Side-chain swaps in a minibinder against a YbjN domain

The target was the YbjN domain-containing protein from Meiothermus ruber.

Target sequence: MLRMKAIVEDLSSWIRGNDMEVLQSKVDGERDGFLAFASDDHLKFTLLLQEEDDGLFYYRLAVFFSRIGLPCTPAEALLQNITSKVKGVKAYLDEDGDMVLGTDGFTHDPHALPFVLPRLMQVLEHASKLIAMWFLMDQLLLLRR

Starting binder: SKEENEREYREIVREAFENAVRVVGDESSSDEEKDRATKAYIQAMNASPADVDPDDKEAPKAELEFRYGKLGGLAQ

Here is the predicted structure of the unmutated complex.
């Protein structure tokens, strides 16, 4: 069995065992894995896994907001503020203009990711709330005029 | 079609945003009501145009990044 397939199956079992739903899982070749899943809070998380040539695993947990669903282009100061203030979170626009809230790292043991995944989900949910509140307060300030 | 899904998605998010603005801006709203409206808005933003029509087989953004990252990165 490919290591990545076993890792994705193990993580999928953990997700389901924690009252979450696996929306998609894929393994591409020997070294690439993908999981999309939702928490009880109804955020959709994606987890990308890539085995590096030296056997270390890169992971990225992310939340996406499509640019067409944003009320305006977020200010660079907002994205930088989230990135600098929320532990482990990078907030940015990708090449398509979609907003990404992501946290990534390297591990030699991707089967141990469940020890940290709840915290990674928490920081992404916190960052999501900060972004939502920024858009709401921006609109409320406009309405005062 | 893709254009119809994007329009419907935008309408759903717009409704959730407008509702959250109304609830959060109303001084009589409780903290719980404000949190609930904010959470509904976050969930709407987090949905994607591809999720609006389950019969539409367009790949979600995350799956496209999975494929794109493989093509543009340290792919084997």
């Amino acid at each position: 069995m490919l290591r990545m397939k076993a890792i994705v199956e193990d993580l999928s079992s953990w997700i389901r065992g924690n009252d979450m739903e696996v929306l998609q899982s894929k393994v591409d070749g020997e070294r690439d894995g993908f999981l999309a899943f939702a928490s009880d809070d109804h955020l959709k998380f994606t987890l990308l896994l890539q085995e590096e040539d030296d056997g270390l695993f890169y992971y990225r947990l992310a939340v996406f907001f499509s640019r067409i669903g944003l009320p305006c282009t977020p200010a660079e100061a907002l994205l930088q503020n989230i990135t600098s203030k929320v532990k482990g979170v990078k907030a940015y626009l990708d090449e398509d203009g979609d907003m990404v809230l992501g946290t990534d790292g390297f591990t030699h043991d991707p089967h141990a990711l469940p020890f940290v995944l709840p915290r990674l989900m928490q920081v992404l949910e916190h960052a999501s709330k900060l972004i939502a509140m920024w858009f709401l307060m921006d609109q409320l300030l406009l309405l005062r005029r | 079609s893709k254009e119809e899904n994007e329009r419907e998605y935008r309408e759903i998010v717009r409704e959730a945003f407008e509702n959250a603005v109304r609830v959060v801006g109303d001084e009589s709203s409780s903290d719980e009501e404000k949190d609930r409206a904010t959470k509904a808005y976050i969930q709407a933003m987090n949905a994607s145009p591809a999720d609006v029509d389950p019969d539409d087989k367009e790949a979600p953004k995350a799956e496209l990044e999975f494929r794109y990252g493989k093509l543009g990165g340290l792919a084997q």

All structures and binding outcomes here were predicted by computer, and none was measured in an experiment.

1. The first mutant combined Tyr41Trp and Ile42Val in the binder's second helix. Tyr41 had rested on target Ala132 and Leu136, and Ile42 on Ser128, Lys129 and Ala132. The pair was computed to be unfavorable and was dropped. Trp41 reached further, to target Pro71 and Phe135, but Val42 traded its partners for Phe65, and binder Met45 left Ala132 and Phe135. The larger ring may have crowded its neighbor.

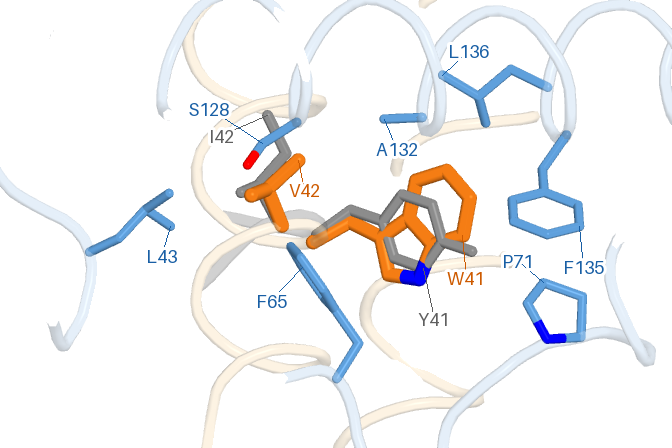
Tyr41Trp and Ile42Val near target Phe65, Ala132 and Leu136, with old side chains gray, new ones orange and target residues blue. In every panel, a dashed line is a polar contact in that particular model; the text follows the consensus of the predictions, so the two can differ.

2. Next came Phe17Gln, Asp35Ile, Gln43Leu and Ala47Tyr. On the target, Phe17 had lain against Pro71, Phe135, Leu136 and Gln139, Asp35 had paired with Lys129, Gln43 had touched His42, and Ala47 had grazed Lys44. These swaps were predicted to diminish binding. The binder shifted and Tyr47 found new contacts around target Phe64, but Gln17 hardly engaged and the Lys129 salt bridge vanished. A polar amide probably covered the largely nonpolar Phe17 site poorly.

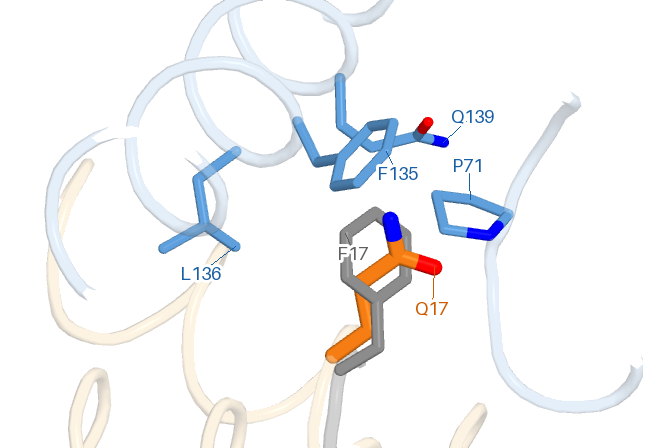
Phe17Gln beside target Pro71, Phe135, Leu136 and Gln139.

3. Phe17Val removed the same ring, while Met45Arg replaced a side chain lying against target Phe65, Ala132 and Phe135. The predicted effect was strongly negative. In a shifted pose, Val17 kept only target Gln139, and Arg45 hydrogen-bonded to Ser66 but left Ala132 and Phe135. Shrinking one hydrophobic residue and charging another likely stripped the same greasy patch.

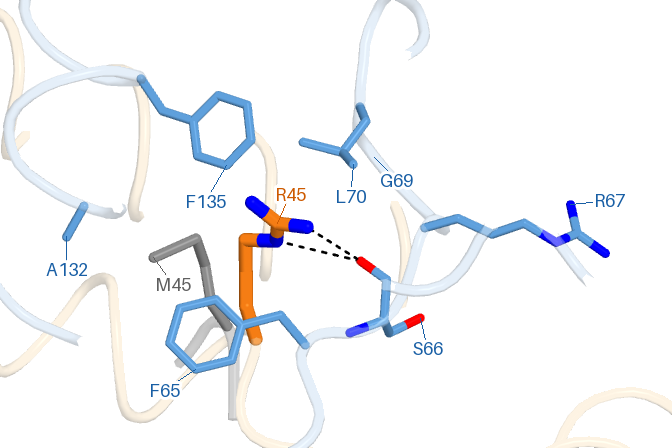
Met45Arg among target Phe65, Ser66, Ala132 and Phe135.

4. Tyr41Asp was joined by Glu65Asn in the third helix. Tyr41 had covered target Ala132 and Leu136, while Glu65 had touched Phe64 and formed a salt bridge with Arg60, close to the like-charged Asp94. This mutant was predicted to be harmful, so the starting design stayed. Both shorter side chains barely reached the target. Easing repulsion from Asp94 apparently could not repay the lost packing and salt bridge.

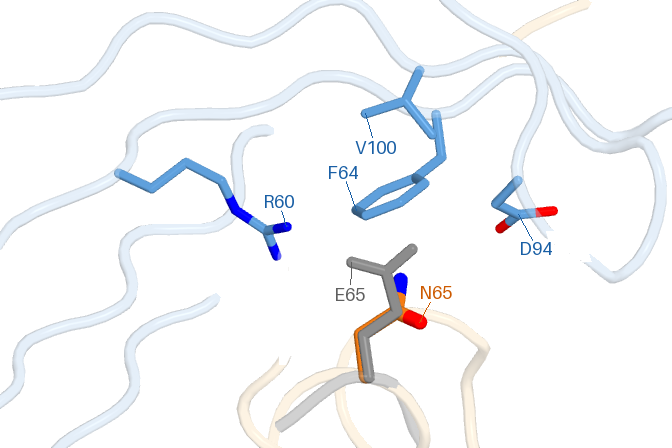
Glu65Asn near target Arg60, Phe64 and Asp94.

5. This mutant carried Tyr9Ser, Thr38Tyr, Asn46Leu and Ala62Lys. Tyr9 had met target Ser66, Ile68 and Gly69, and Thr38 had brushed the helix around Met133. Asn46 had hydrogen-bonded to the backbone of target Lys44 and Phe64, and Ala62 had sat against Phe34, Thr46 and Phe64. The set was computed to be highly unfavorable. No reliable binding arrangement emerged, leaving no contacts to assign blame, although leucine cannot make asparagine's side-chain hydrogen bonds.

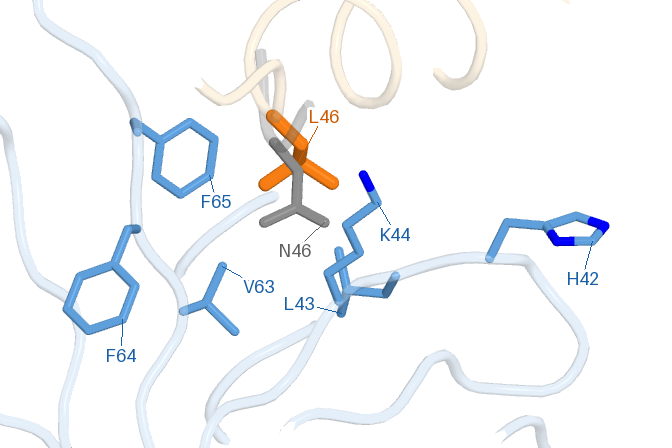
Asn46Leu beside target Leu43, Lys44, Phe64 and Phe65.

6. Asp51Glu, Lys61Arg, Glu65Arg and Phe66Tyr came together. Asp51 had paired with target Lys44, Lys61 with Asp94, Asp96 and Asp98, and Glu65 with Arg60. Phe66 had occupied a site formed by target Lys26, Asp28, Asp32, Gly33, Phe34 and Leu48. The swaps were predicted to be harmless, but brought no gain and were not kept. Glu51 held its salt bridge, while the third helix repositioned: Tyr66 hydrogen-bonded to target Asp96, Arg61 moved to Gln24, and binder Leu64 and Tyr68 reached target Phe34. The new contacts perhaps offset the old.

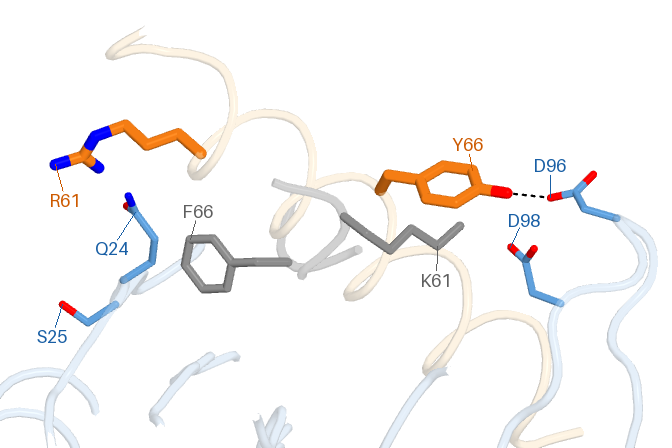
Phe66Tyr and Lys61Arg near target Gln24, Asp96 and Asp98, with the old binder overlaid on the new pose.

7. Arg10Met, Asn46Met, Asp51Gln and Ala62Phe replaced residues that had engaged, respectively, target Ile68, the Lys44 and Phe64 backbone, the Lys44 charge, and the surface around Phe34. The predicted effect was neutral, and the starting design remained. The pose moved, Met10 stayed on target Ile68, and Met46 found Leu43, Ser128 and Lys129, while Gln51 and Phe62 touched little or nothing. Methionine's flexible packing may have compensated for the lost hydrogen bonds.

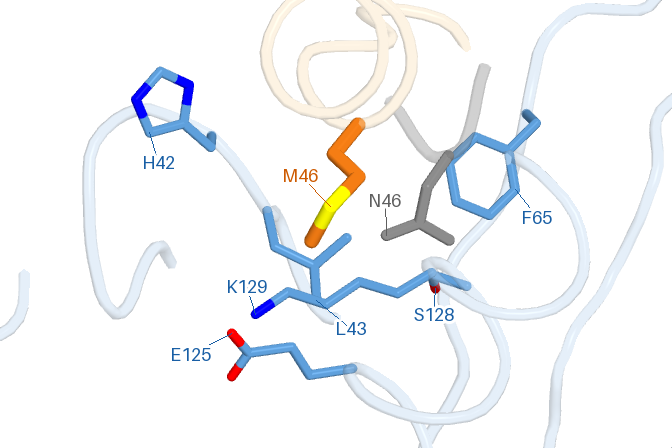
Asn46Met near target Leu43, Ser128 and Lys129, with the old binder overlaid on the new pose.

8. The swaps here were Gly25Trp, Lys61Tyr, Glu63Arg and Phe66Asn. Gly25 had skimmed target Leu140, Lys61 had faced the aspartate cluster, Glu63 had engaged Gln24, Lys26 and Phe34, and Phe66 had filled the site by Leu48. Together they were predicted to diminish binding. The binder shifted, with Trp25 reaching target Met137 and Leu140, Tyr61 meeting Leu23 and Gln24, and Arg63 pairing with Asp98. Asn66 had no lasting partner, and binder Val21 left target Gln139 and Leu140. Lost nonpolar packing plausibly outweighed the gains.

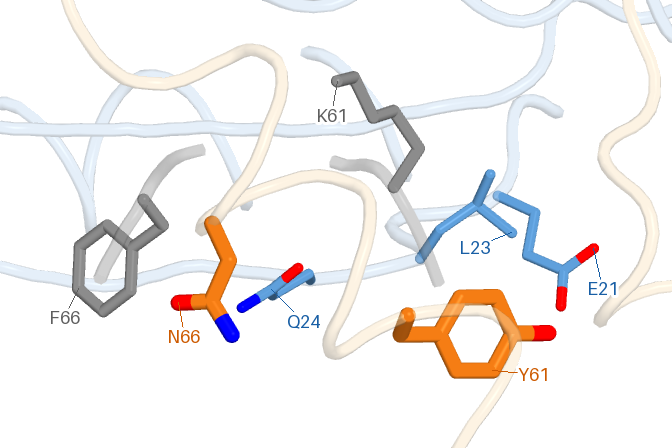
Lys61Tyr and Phe66Asn with target Glu21, Leu23 and Gln24, the old binder overlaid on the new pose.

9. Leu64His and Tyr68Trp changed third-helix residues that had made no lasting contact with the target. The pair was predicted to boost binding and became the best design so far. In a shifted pose, Trp68 took over the site that binder Phe66 had held, and His64 lay against target Leu23, Gln24, Phe34 and Ala36. Binder Glu65 now paired with target Lys26, while Lys61 moved to Gln24. The two rings probably covered this face of the sheet more fully, though neither was tested alone.

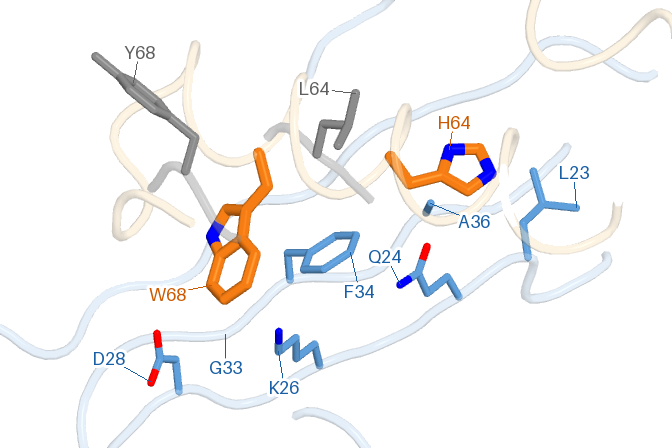
Tyr68Trp and Leu64His against target Leu23, Gln24, Lys26 and Phe34, with the old binder overlaid on the new pose.

10. Glu6Ile, Tyr9His, Phe17Tyr and Tyr41Phe were added to that design. Glu6 and Tyr9 had flanked target Ile68, while Phe17 and Tyr41 had shared Leu136. The mutant was computed to be unfavorable. Tyr17 and Phe41 both widened their contacts, but Ile6 scarcely touched the target, His9 lost Ser66 and Gly69, and binder Met45 left target Phe135. A looser hold around Ile68 may have been the cost.

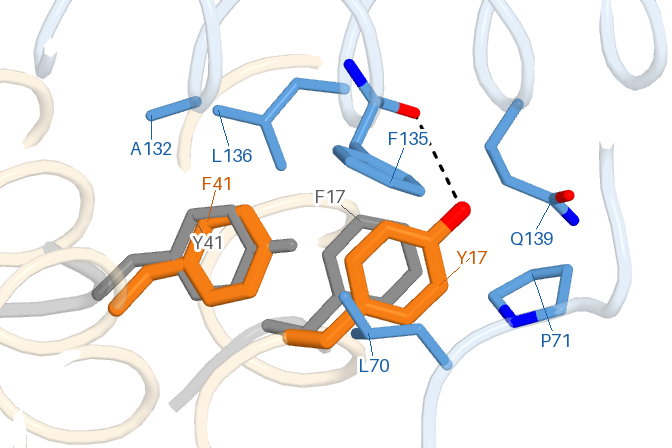
Phe17Tyr and Tyr41Phe among target Leu70, Pro71, Phe135 and Leu136.

11. Asn46Gly replaced the residue hydrogen-bonded to the backbone of target Lys44 and Phe64, and Lys61Glu reversed a charge beside target Gln24. The predicted effect was negative. Both new residues made only glancing contact. Unlike methionine, glycine offered no packing in exchange for the hydrogen bonds, and it may also have loosened the helix.

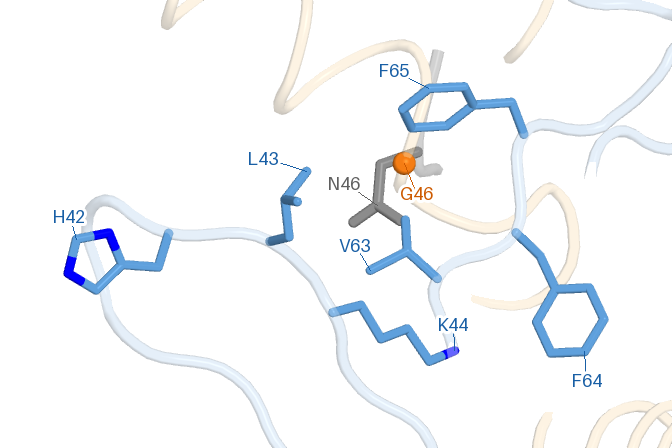
Asn46Gly beside target Lys44, Phe64 and Phe65.

12. Arg10Glu and Pro49Val both bordered target Ile68, which Arg10 had only grazed in this design and Pro49 had pressed against. They were predicted to be harmful. Glu10 gained contact with Ile68, but Val49 nearly lost it, and the pose shifted, taking binder His64 off target Leu23 and Gln24. Proline's rigidity may have helped position the third helix.

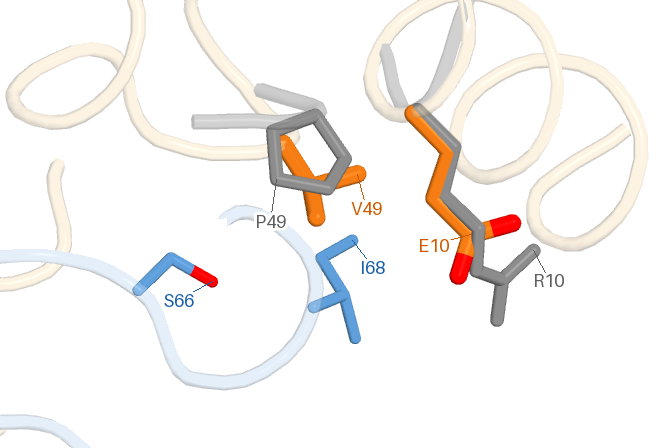
Pro49Val and Arg10Glu near target Ser66 and Ile68.

13. Arg10Ile, Phe17Asp, Thr38Val and Lys70Gln followed. Arg10 and Thr38 had touched the target lightly, Phe17 had covered its nonpolar patch, and Lys70 had come to pair with target Asp94, Asp96 and Asp98. This combination was predicted to diminish binding. In the altered pose, Ile10 met target Ile68 and Val38 met Met133, but Asp17 kept only a hydrogen bond to Gln139, and Gln70 lost touch. Removing both the ring and the positive charge was the likely cause.

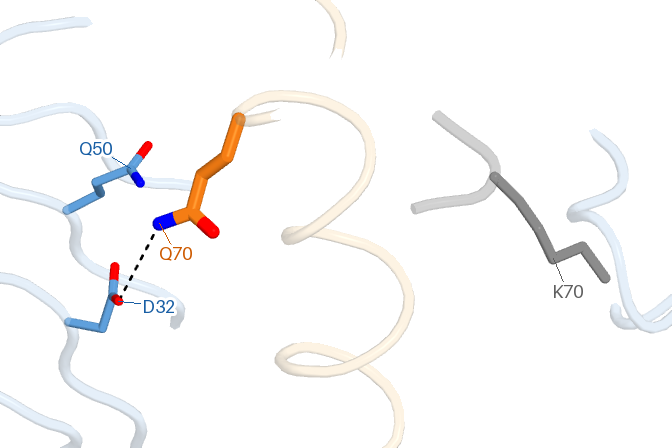
Lys70Gln with target Asp32 and Gln50, the old binder overlaid on the new pose.

14. The next mutant held Lys39Ser, Lys61Arg, Leu71Ile and Leu74Ala. On the target, Lys39 had paired with Asp41, Lys61 had touched Gln24, Leu71 had nestled among Thr46, Leu48, Arg60, Ala62 and Phe64, and Leu74 had met Asp28 and Asp32. The result was computed to be unfavorable, so the Leu64His and Tyr68Trp design stayed. Ser39 and Ala74 lost their partners, Arg61 barely reached Gln24, and Ile71 kept only Arg60 and Phe64. These scattered losses probably added up.

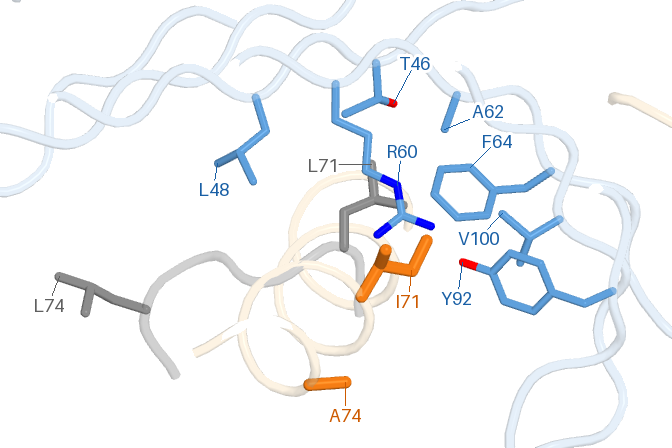
Leu71Ile and Leu74Ala with target Thr46, Leu48, Arg60 and Phe64.

15. Leu71Ile appeared again, with Arg14Gln, Phe66Arg and Leu74Pro. Arg14 had lacked a steady partner, Phe66 had by now only brushed target Asp96, and Leu71 and Leu74 had sat as just described. The set was predicted to be helpful and became the best design so far. Arg66 formed salt bridges with target Asp96 and Asp98, while binder Lys70 traded target Asp94 and Asp98 for Glu95. Ile71 and Pro74 preserved their predecessors' contacts, and Gln14 made none. Replacing a nearly idle ring with a positive charge beside an acidic loop plausibly helped, although that swap was not isolated.

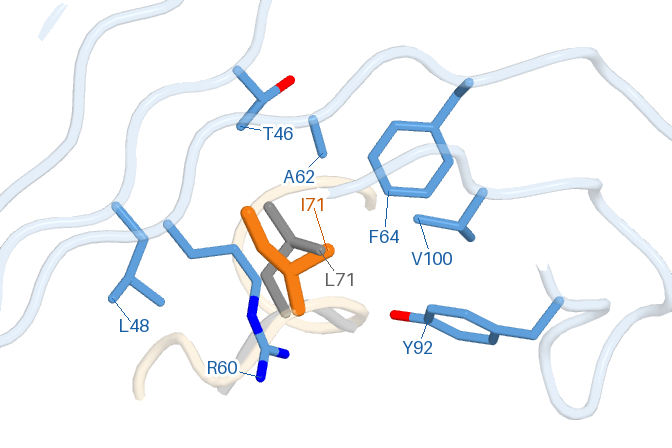
Leu71Ile among target Thr46, Leu48, Arg60, Ala62 and Phe64.

16. Arg10Leu and Ala20Thr altered the first helix. Arg10 had been touching target Ile68 and hydrogen-bonding to its backbone, and Ala20 had rested on Leu136. Predicted binding was essentially unchanged, and the swaps were not kept. Both new residues retained the packing, suggesting that the hydrogen bond mattered little.

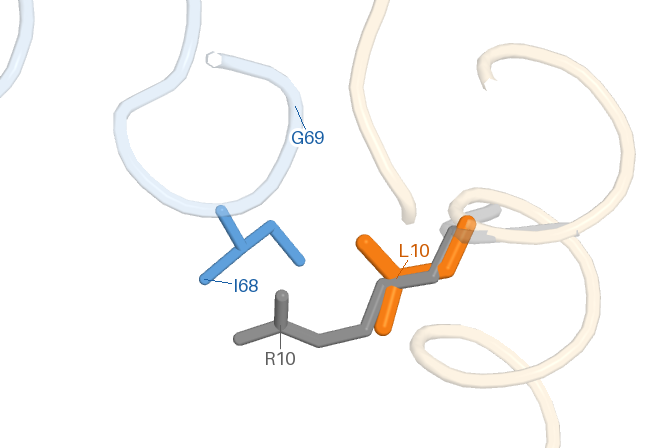
Arg10Leu beside target Ile68 and Gly69.

The best design overall was mutant 15, carrying Arg14Gln, Leu64His, Phe66Arg, Tyr68Trp, Leu71Ile and Leu74Pro. It had a confidently modelled interface and was computed to be far more favorable than the start.

Final binder: SKEENEREYREIVQEAFENAVRVVGDESSSDEEKDRATKAYIQAMNASPADVDPDDKEAPKAEHERRWGKIGGPAQ

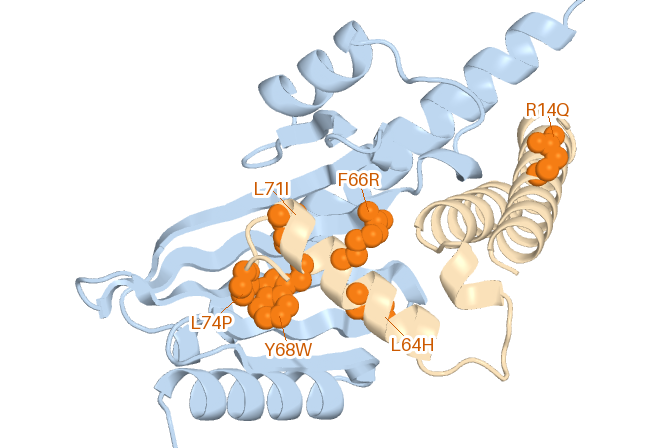
The final complex, with the target pale blue, the binder pale orange and side chains that differ from the start as orange spheres.

The predictions favored large, mostly nonpolar side chains over the target helix bearing Ala132, Phe135 and Leu136, supplied by binder Phe17, Tyr41, Ile42 and Met45. Binder Tyr9 and Pro49 flanked target Ile68, and Asn46 hydrogen-bonded to the target backbone, though a mutant with methionine there was tolerated. On the target's sheet, the predictions favored rings at binder positions 64 and 68 around target Phe34, with an aliphatic residue at 71. Positive charges at binder 66 and 70 suited target Glu95, Asp96 and Asp98, while binder Asp35, Lys39 and Glu65 complemented target Lys129, Asp41 and Lys26.

They argued against small or polar residues at binder 17, charges at 41 or 45, glycine at 46, and giving up salt bridges without replacement. Because swaps came in groups, these lessons remained inferences. Extra contacts at one position were often not enough when other residues lost their hold.